Fitting a nanobody to a bacterial microcompartment protein

The surface this nanobody covers runs from a helix across the neighboring strands and out to the tail of its target, a bacterial microcompartment protein that forms a homohexamer. Much of the patch is hydrophobic, with charged side chains scattered around it.

The target sequence is: MNNALGLVETKGLVGAIEAADTMVKSANVQLVGYEKIGSGLITVMVRGDVGAVKAAVDAGSAAASAVGEVKSCHVIPRPHSDVEAILPKSA

The starting nanobody is: EVQLVESGGGLVQPGGSLTLSCAASGSILILHFGAWYRQAPGKKRELVAGILIDGFTGYMDSVKGRFTISRDNAKNSVYLQMNSLRAEDTAVYYCAAFFHTYEHPHIMHQYWGQGTLVTVSS

Computed backbone of the complex, before any changes:
Amino acid sequence: MNNALGLVETKGLVGAIEAADTMVKSANVQLVGYEKIGSGLITVMVRGDVGAVKAAVDAGSAAASAVGEVKSCHVIPRPHSDVEAILPKSA
Amino acid sequence: EVQLVESGGGLVQPGGSLTLSCAASGSILILHFGAWYRQAPGKKRELVAGILIDGFTGYMDSVKGRFTISRDNAKNSVYLQMNSLRAEDTAVYYCAAFFHTYEHPHIMHQYWGQGTLVTVSS
């Protein structure tokens, strides 16, 4: 069950790109989207099993920190179904 | 079936300018992130600049003020205008993009081009 949600929030785009690149290369996770808040805060979101998501978030936040500012990161092992409704719709 | 094709690389003198182009083709639904990376001989590939679908950009400090990334959404293309080039900008430049495809519309896939060589030398 690929139910876990991983989030890495950065200030600026270069950190977000580094996080996204590293997360998908480091673990069996799928990039499901991003959200940008007008001040340049960008949250990158991945899904997969909880172990993969934890590994991805750890690696992605570390990579993003090397090139920019990581504001937060989170792993939600079993998101409530209401969380699914607020996630960015891919296509 | 998705392809990214870079062009515009070449030999240029220090202080010169080049424009790199990256065209995406295939079963692309939405191009979300465009990015340029570069890899100098013996170095790790490094991010240079990125651009979002709405035009928001980001630059690594080493190129800020000299390079400008842009995009043409109608052509699924991303560009890198490189000005005030220096010898340390010599590298193979790679286009990367994150987008949804018709085959997998709920997932953003990362794709890479084959690279275009930029040589800055007098």
């Amino acid at each position: 069950m690929n139910n876990a949600l991983g989030l890495v929030e950065t200030k600026g785009l270069v950190g977000a790109i580094e996080a996204a690149d590293t997360m998908v290369k480091s673990a069996n996770v799928q990039l499901v989207g991003y959200e940008k808040i007008g001040s340049g805060l960008i949250t990158v979101m991945v899904r997969g099993d909880v172990g993969a998501v934890k590994a991805a978030v750890d690696a992605g936040s570390a990579a993003a920190s090397a090139v920019g500012e990581v504001k937060s990161c989170h792993v939600i092992p079993r998101p409530h179904s209401d969380v699914e409704a607020i996630l960015p719709k891919s296509a | 079936e998705v392809q990214l094709v870079e062009s515009g690389g070449g030999l240029v003198q220090p202080g010169g300018s080049l424009t790199l182009s990256c065209a995406a083709s295939g079963s692309i639904l939405i191009l979300h992130f465009g990015a340029w990376y570069r890899q100098a001989p013996g170095k790790k590939r490094e991010l240079v600049a990125g651009i979002l679908i709405d035009g928001f950009t980001g630059y690594m400090d080493s190129v800020k003020g000299r390079f400008t990334i842009s995009r043409d959404n109608a052509k699924n293309s991303v560009y890198l205008q490189m000005n005030s080039l220096r010898a340390e900008d010599t590298a193979v430049y790679y286009c990367a993009a994150f987008f949804h495809t018709y085959e997998h519309p709920h997932i953003m896939h990362q794709y890479w081009g084959q690279g275009t060589l930029v040589t800055v030398s007098s």

Residues are numbered sequentially along each chain, not by an antibody scheme. Every structure here is predicted, and every effect comes from comparing computed interfaces rather than from measurement. Each trial makes one swap in the parent sequence, the best design up to that point, and a swap is carried forward only where stated.

What does F98S do in the binder's CDR3, where Phe98 rests against Ala20, Asp21 and Leu31 of the target? By the model, the variant is far less likely to bind. Ser98 only grazes Leu31. The phenyl ring probably fills a space between helix and strand that a small, polar side chain leaves empty.

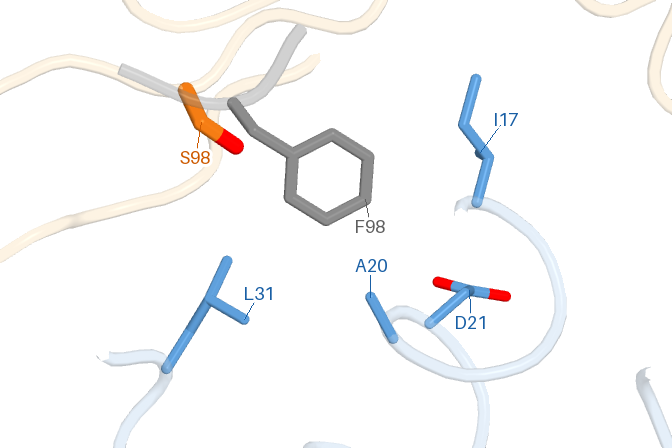
The F98S swap, with the old side chain in gray, the new one in orange, and target residues Ile17, Ala20, Asp21 and Leu31 in blue. Only one of the repeated predictions is pictured each time, with dashes for its possible hydrogen bonds; the text goes by what most predictions agree on, which may be fewer bonds.

How does L29S fare in CDR1, where Leu29 has no lasting contact with the target? It ranks about the same. Ser29 also stays clear, which may be why the change is tolerated. Elsewhere, binder His100 gains a hydrogen bond to the backbone of target Val32, and binder His32 leaves target Tyr34.

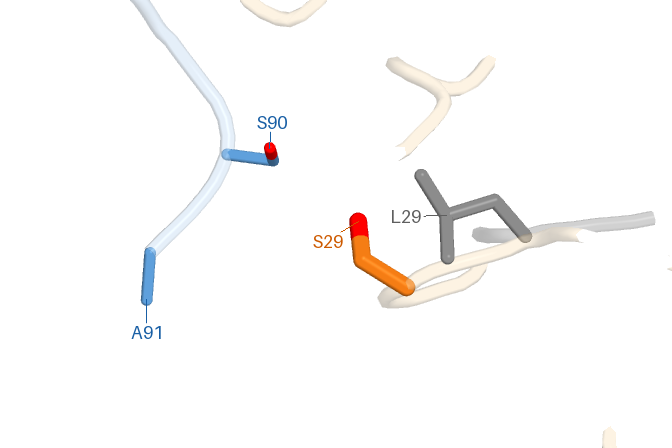
The L29S swap, shown with target Ser90 and Ala91.

Binder Phe56, in CDR2, lies against the target's Leu13, Lys36, Gly40 and Ile42. What follows from F56R? The result is a much poorer predicted binder. The model cannot place it reliably, so there are no new contacts to read. Arginine plausibly loses the ring's hydrophobic fit while bringing a positive charge close to Lys36.

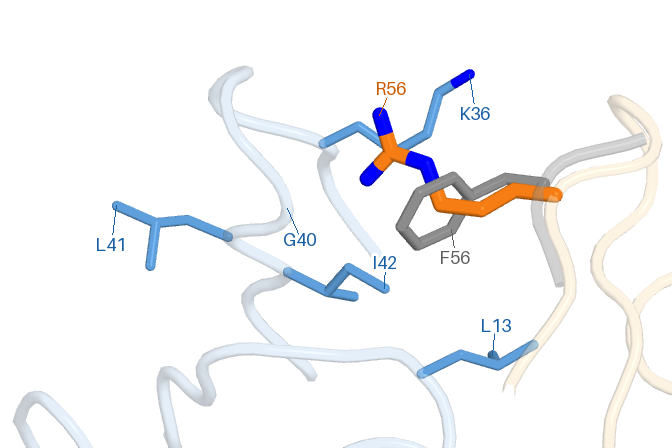
The F56R swap among target Leu13, Lys36, Gly40, Leu41 and Ile42.

What happens when G58A adds a methyl group to CDR2, where Gly58 just brushes target Leu13 and Val14? The design ranks far worse, and its placement becomes uncertain. Such a large effect from so small an addition suggests either very little room or a backbone shape that depends on glycine.

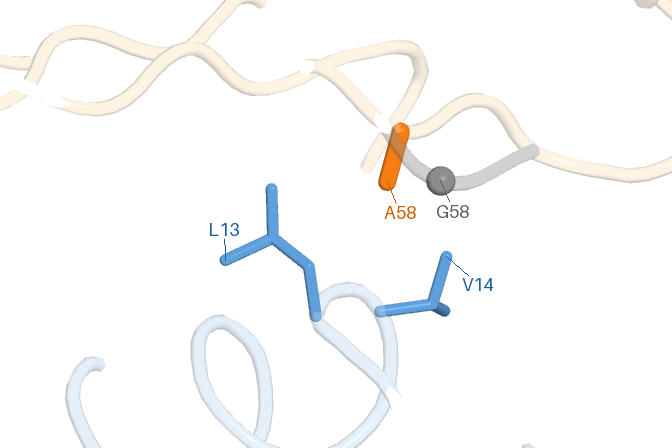
The G58A swap beside target Leu13 and Val14.

Next door, binder Tyr59 makes only glancing contact with target Val14. Does Y59G make a difference? It is computed to be strongly unfavorable. Gly59 keeps the same faint touch, so the contacts do not explain the result. The tyrosine may support the nanobody's own fold, which a flexible glycine could loosen.

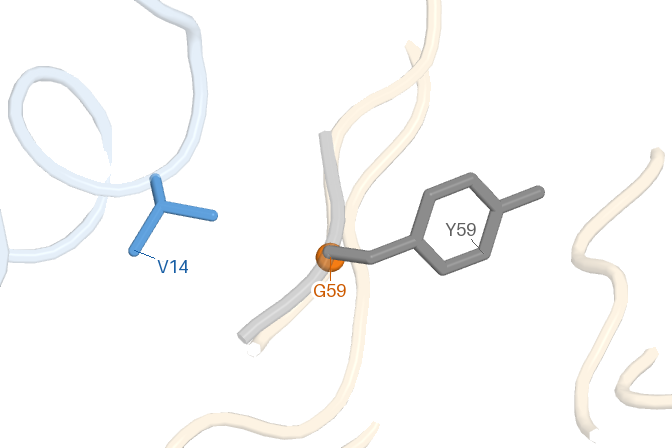
The Y59G swap, shown with target Val14.

In CDR3, His100 leans on Ser90 in the target's tail. Where does H100S leave the design? It ranks better, and the swap joins the parent sequence. Ser100 has no persistent target contact, but binder Phe98 now reaches target Val24. A smaller side chain may let the loop settle more comfortably against the helix.

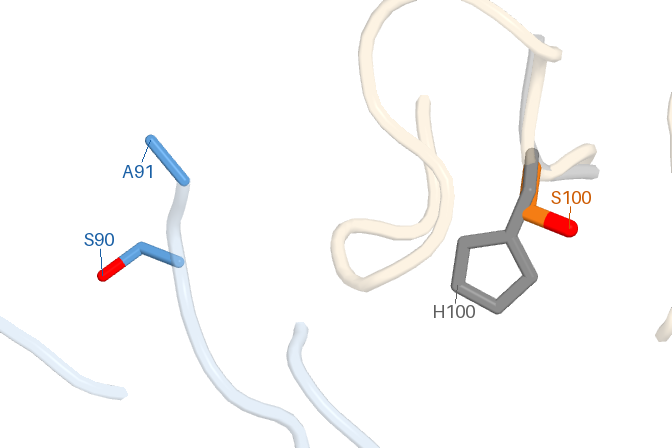
The H100S swap, shown with target Ser90 and Ala91.

What about G58W, which puts the largest side chain where binder Gly58 skims target Leu13 and Val14? The model finds this variant much less likely to bind. Trp58 does press against both residues, and binder Gln110 lies closer against target Asp21. However, binder Phe33, Leu47 and Phe56 lose contact with target Leu13, Ile17 and Gly40, respectively. The indole seems to act as a wedge, making its own contacts at its neighbors' expense.

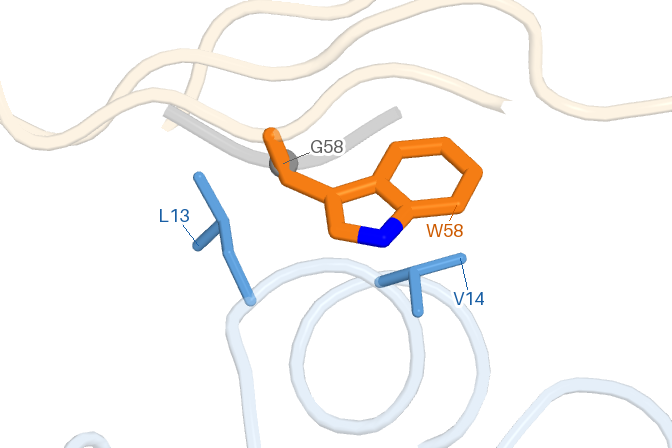
The G58W swap beside target Leu13 and Val14.

Ile51, in CDR2, is only just within reach of target Leu13 and Ile17. What comes of shortening it with I51V? The swap is computed to be roughly neutral and is not kept. Val51 retains a light touch on Leu13 alone, suggesting that the missing carbon contributes little.

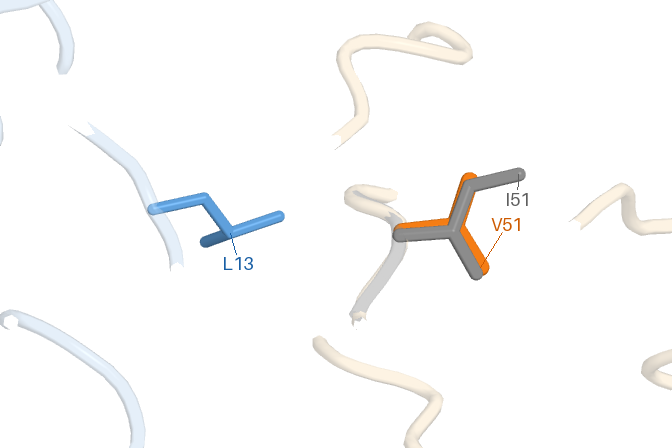
The I51V swap, shown with target Leu13.

How does F33I affect CDR1, where Phe33 meets the target's Leu13, Ile17 and Tyr34? It gives a better predicted binder, which becomes the parent sequence. Ile33 holds on to Ile17 and Tyr34 but gives up Leu13, while binder His32 loses target Tyr34 and binder Phe56 loses target Gly40. These losses do not explain the gain. Perhaps a compact, branched hydrophobic group fits with less strain than the ring.

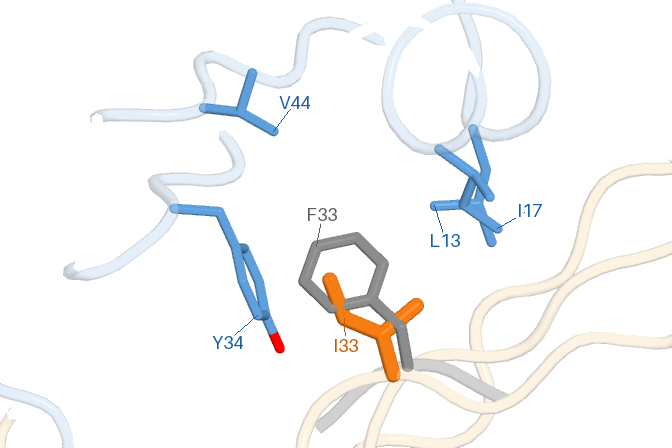
The F33I swap among target Leu13, Ile17, Tyr34 and Val44.

Leucine is hydrophobic, like the target's Leu13 and Val14 that binder Gly58 lightly meets. How does G58L turn out? It ranks far below the parent sequence, and no dependable arrangement of the complex emerges. Matching chemistry is apparently of little use if the site cannot accommodate a side chain.

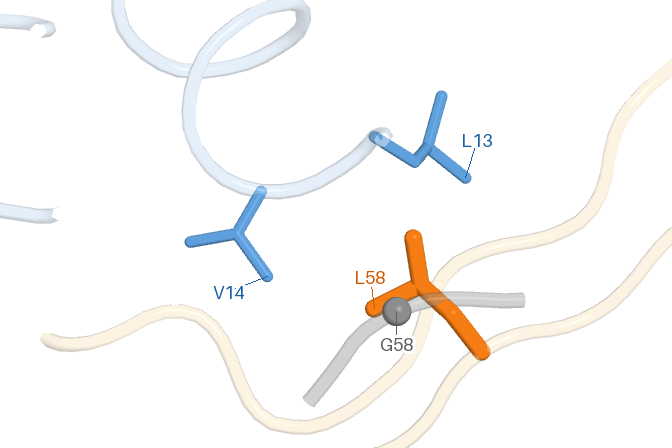
The G58L swap beside target Leu13 and Val14.

Gln110, in CDR3, forms a hydrogen bond with target Asp21. What does Q110Y change? By the model, the variant is about as likely to bind, and the parent sequence stands. Tyr110 preserves the hydrogen bond and also rests against Asp21 and Val24. Both side chains can donate to a carboxylate, which may matter more than the extra surface covered.

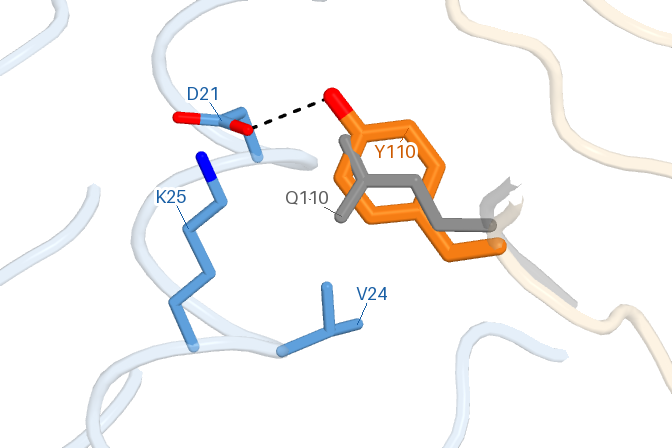
The Q110Y swap, shown with target Asp21, Val24 and Lys25.

And G58Y, which offers a ring and a hydroxyl in place of binder Gly58's slight contact with target Leu13 and Val14? This is a far poorer predicted binder, with no trustworthy placement on the target. Alanine, leucine, tyrosine and tryptophan all point the same way, so the likely problem is having a side chain here at all.

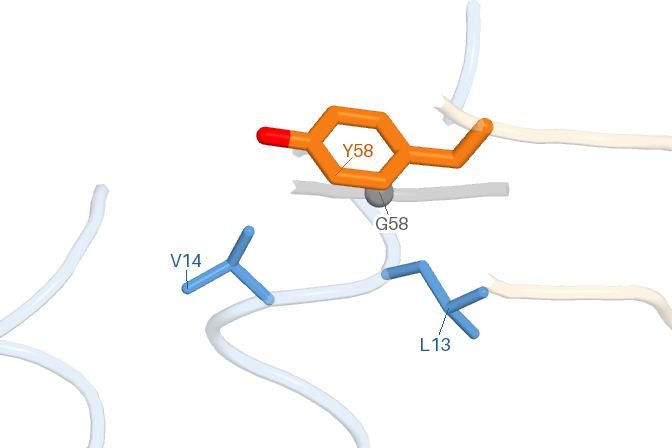
The G58Y swap beside target Leu13 and Val14.

Met108, in CDR3, makes a backbone-to-backbone hydrogen bond with target Leu31 and lies across Leu31, Gly33 and Tyr34. What is the effect of M108R? The swap is computed to be highly unfavorable. Arg108 has no stable hold on the target, and the nanobody shifts. Binder Thr101 takes over the backbone bond to Leu31, binder Ser100 bonds to the backbone of target Val32, and binder Phe98 trades target Ala20, Val24 and Leu31 for Ile17. A charged group is probably too costly to bury where methionine sits.

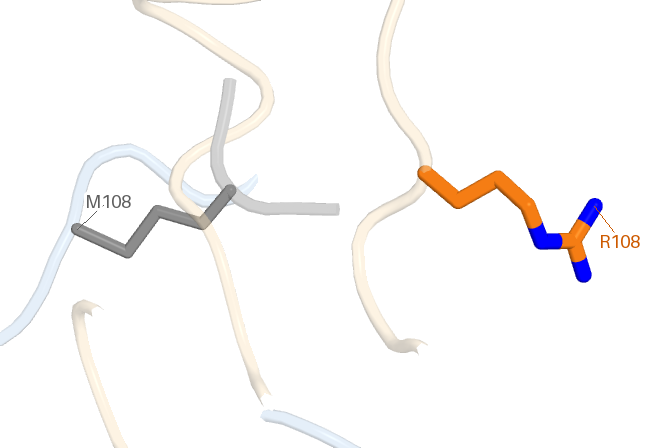
The M108R swap, with the old binder laid onto the new pose and no target residue near enough to draw.

What if I33H puts a polar ring where binder Ile33 touches target Ile17 and Tyr34? The design ranks much worse. His33 keeps only Tyr34. Binder Met60 loses target Val14 and Val67, and binder Phe98 loses target Ala20, although binder Met108 picks up target Val32 and Ser90. Since phenylalanine and isoleucine both reach Ile17, hydrophobic contact there seems to help seat the nanobody on the helix.

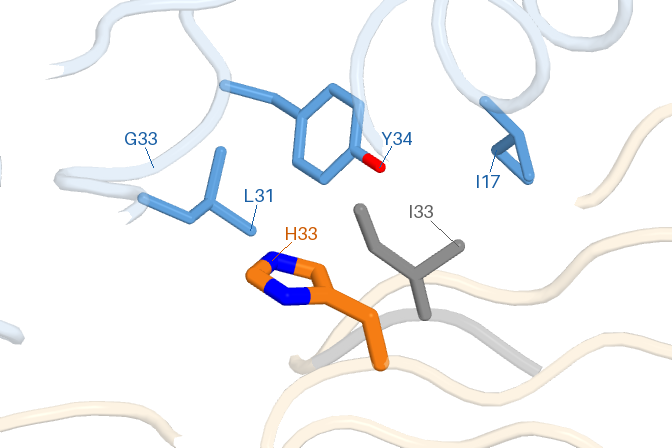
The I33H swap among target Ile17, Leu31, Gly33 and Tyr34.

Thr57, in CDR2, has only a marginal contact with target Leu13. How does the design respond to T57W? Its rank is essentially unchanged. Trp57 is no more engaged with Leu13 than threonine is, so the added bulk probably points away from the interface.

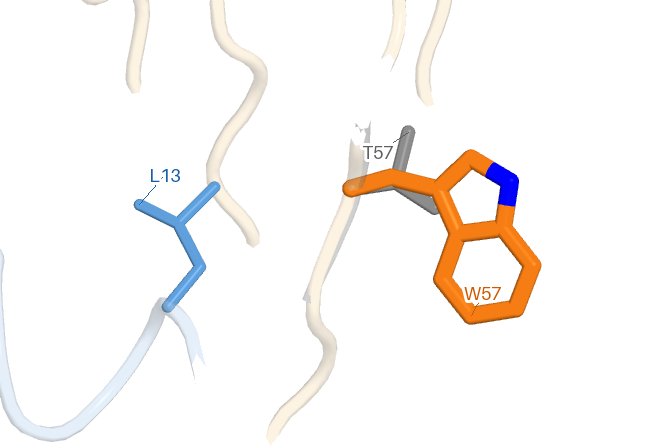
The T57W swap, shown with target Leu13.

Does F99I matter, given that Phe99 in CDR3 makes no sustained contact with the target? The variant is more likely to bind, by the model, and the swap enters the parent sequence. Ile99 stays off the target too, so contacts offer no explanation. A beta-branched residue might favor a loop shape that suits neighboring Phe98.

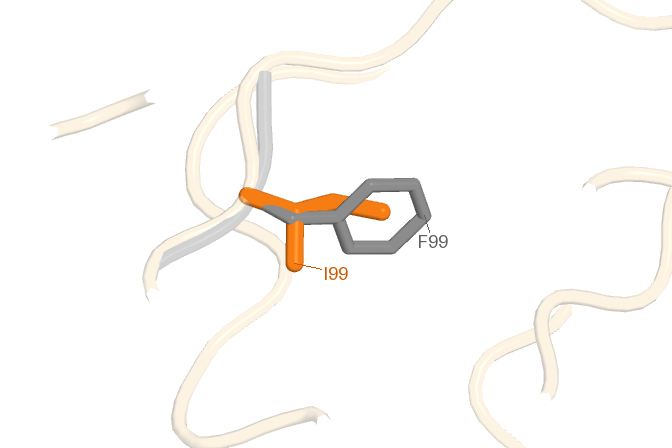
The F99I swap, with no target residue near enough to draw.

What does T57L make of binder Thr57's faint touch on target Leu13? It yields a comparable predicted binder, and threonine stays. Leu57 still only brushes Leu13. Target Ser90 loses its contact with binder His32 and its hydrogen bond from the backbone of binder Pro105, hinting that these links to the tail carry little weight.

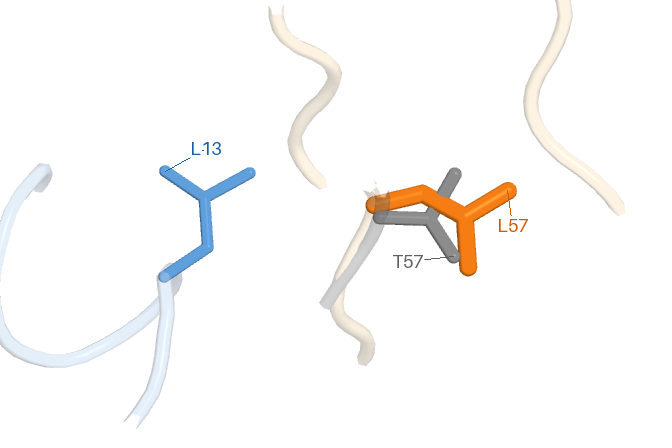
The T57L swap, shown with target Leu13.

Binder Phe98 now spans the target's Ala20, Val24 and Leu31. How does F98L, a smaller but still hydrophobic choice, compare? It ranks worse. Leu98 reaches only Leu31. Binder Ala35 loses target Ile17 and binder Pro105 loses its bond to target Ser90, while binder His32 regains target Tyr34. Together with the larger penalty for serine in an earlier parent sequence, this suggests that the site rewards both hydrophobicity and the reach of a ring.

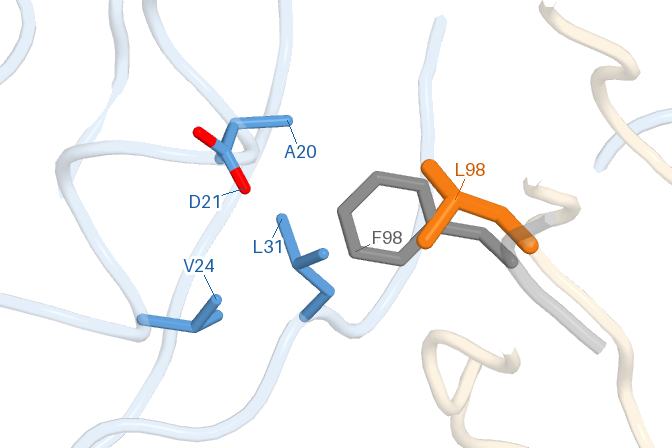
The F98L swap among target Ala20, Asp21, Val24 and Leu31.

The best design overall carries F33I + F99I + H100S and is a far better predicted binder than the start, with a confidently modelled interface.

Its sequence is: EVQLVESGGGLVQPGGSLTLSCAASGSILILHIGAWYRQAPGKKRELVAGILIDGFTGYMDSVKGRFTISRDNAKNSVYLQMNSLRAEDTAVYYCAAFISTYEHPHIMHQYWGQGTLVTVSS

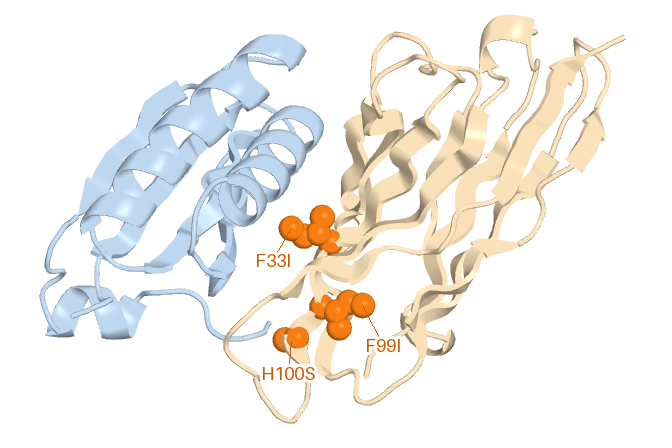
The whole final complex, with the target in pale blue, the binder in pale orange and the side chains that differ from the start as orange spheres.

For this target, the predictions favor a hydrophobic face with carefully sized side chains. On the binder, that means an aromatic Phe98 between helix and strand, a compact Ile33 against target Ile17 and Tyr34, Phe56 beside target Leu13 and Ile42, and an uncharged Met108 whose backbone pairs with target Leu31. Binder Leu47, Leu52 and Met60 extend this face, and binder Asp54 forms a salt bridge with target Lys36, though none of these four is varied here. At binder position 110, either glutamine or tyrosine supplies a hydrogen bond to target Asp21.

The predictions also favor several binder residues that hardly meet the target: Gly58 and Tyr59 left as they are, isoleucine at 99 and serine at 100. Positions 29, 51 and 57 tolerate the swaps tried. The changes to avoid, by the model, are arginine at 56 or 108, polar histidine at 33, a smaller residue at 98, glycine at 59 and any added side chain at 58.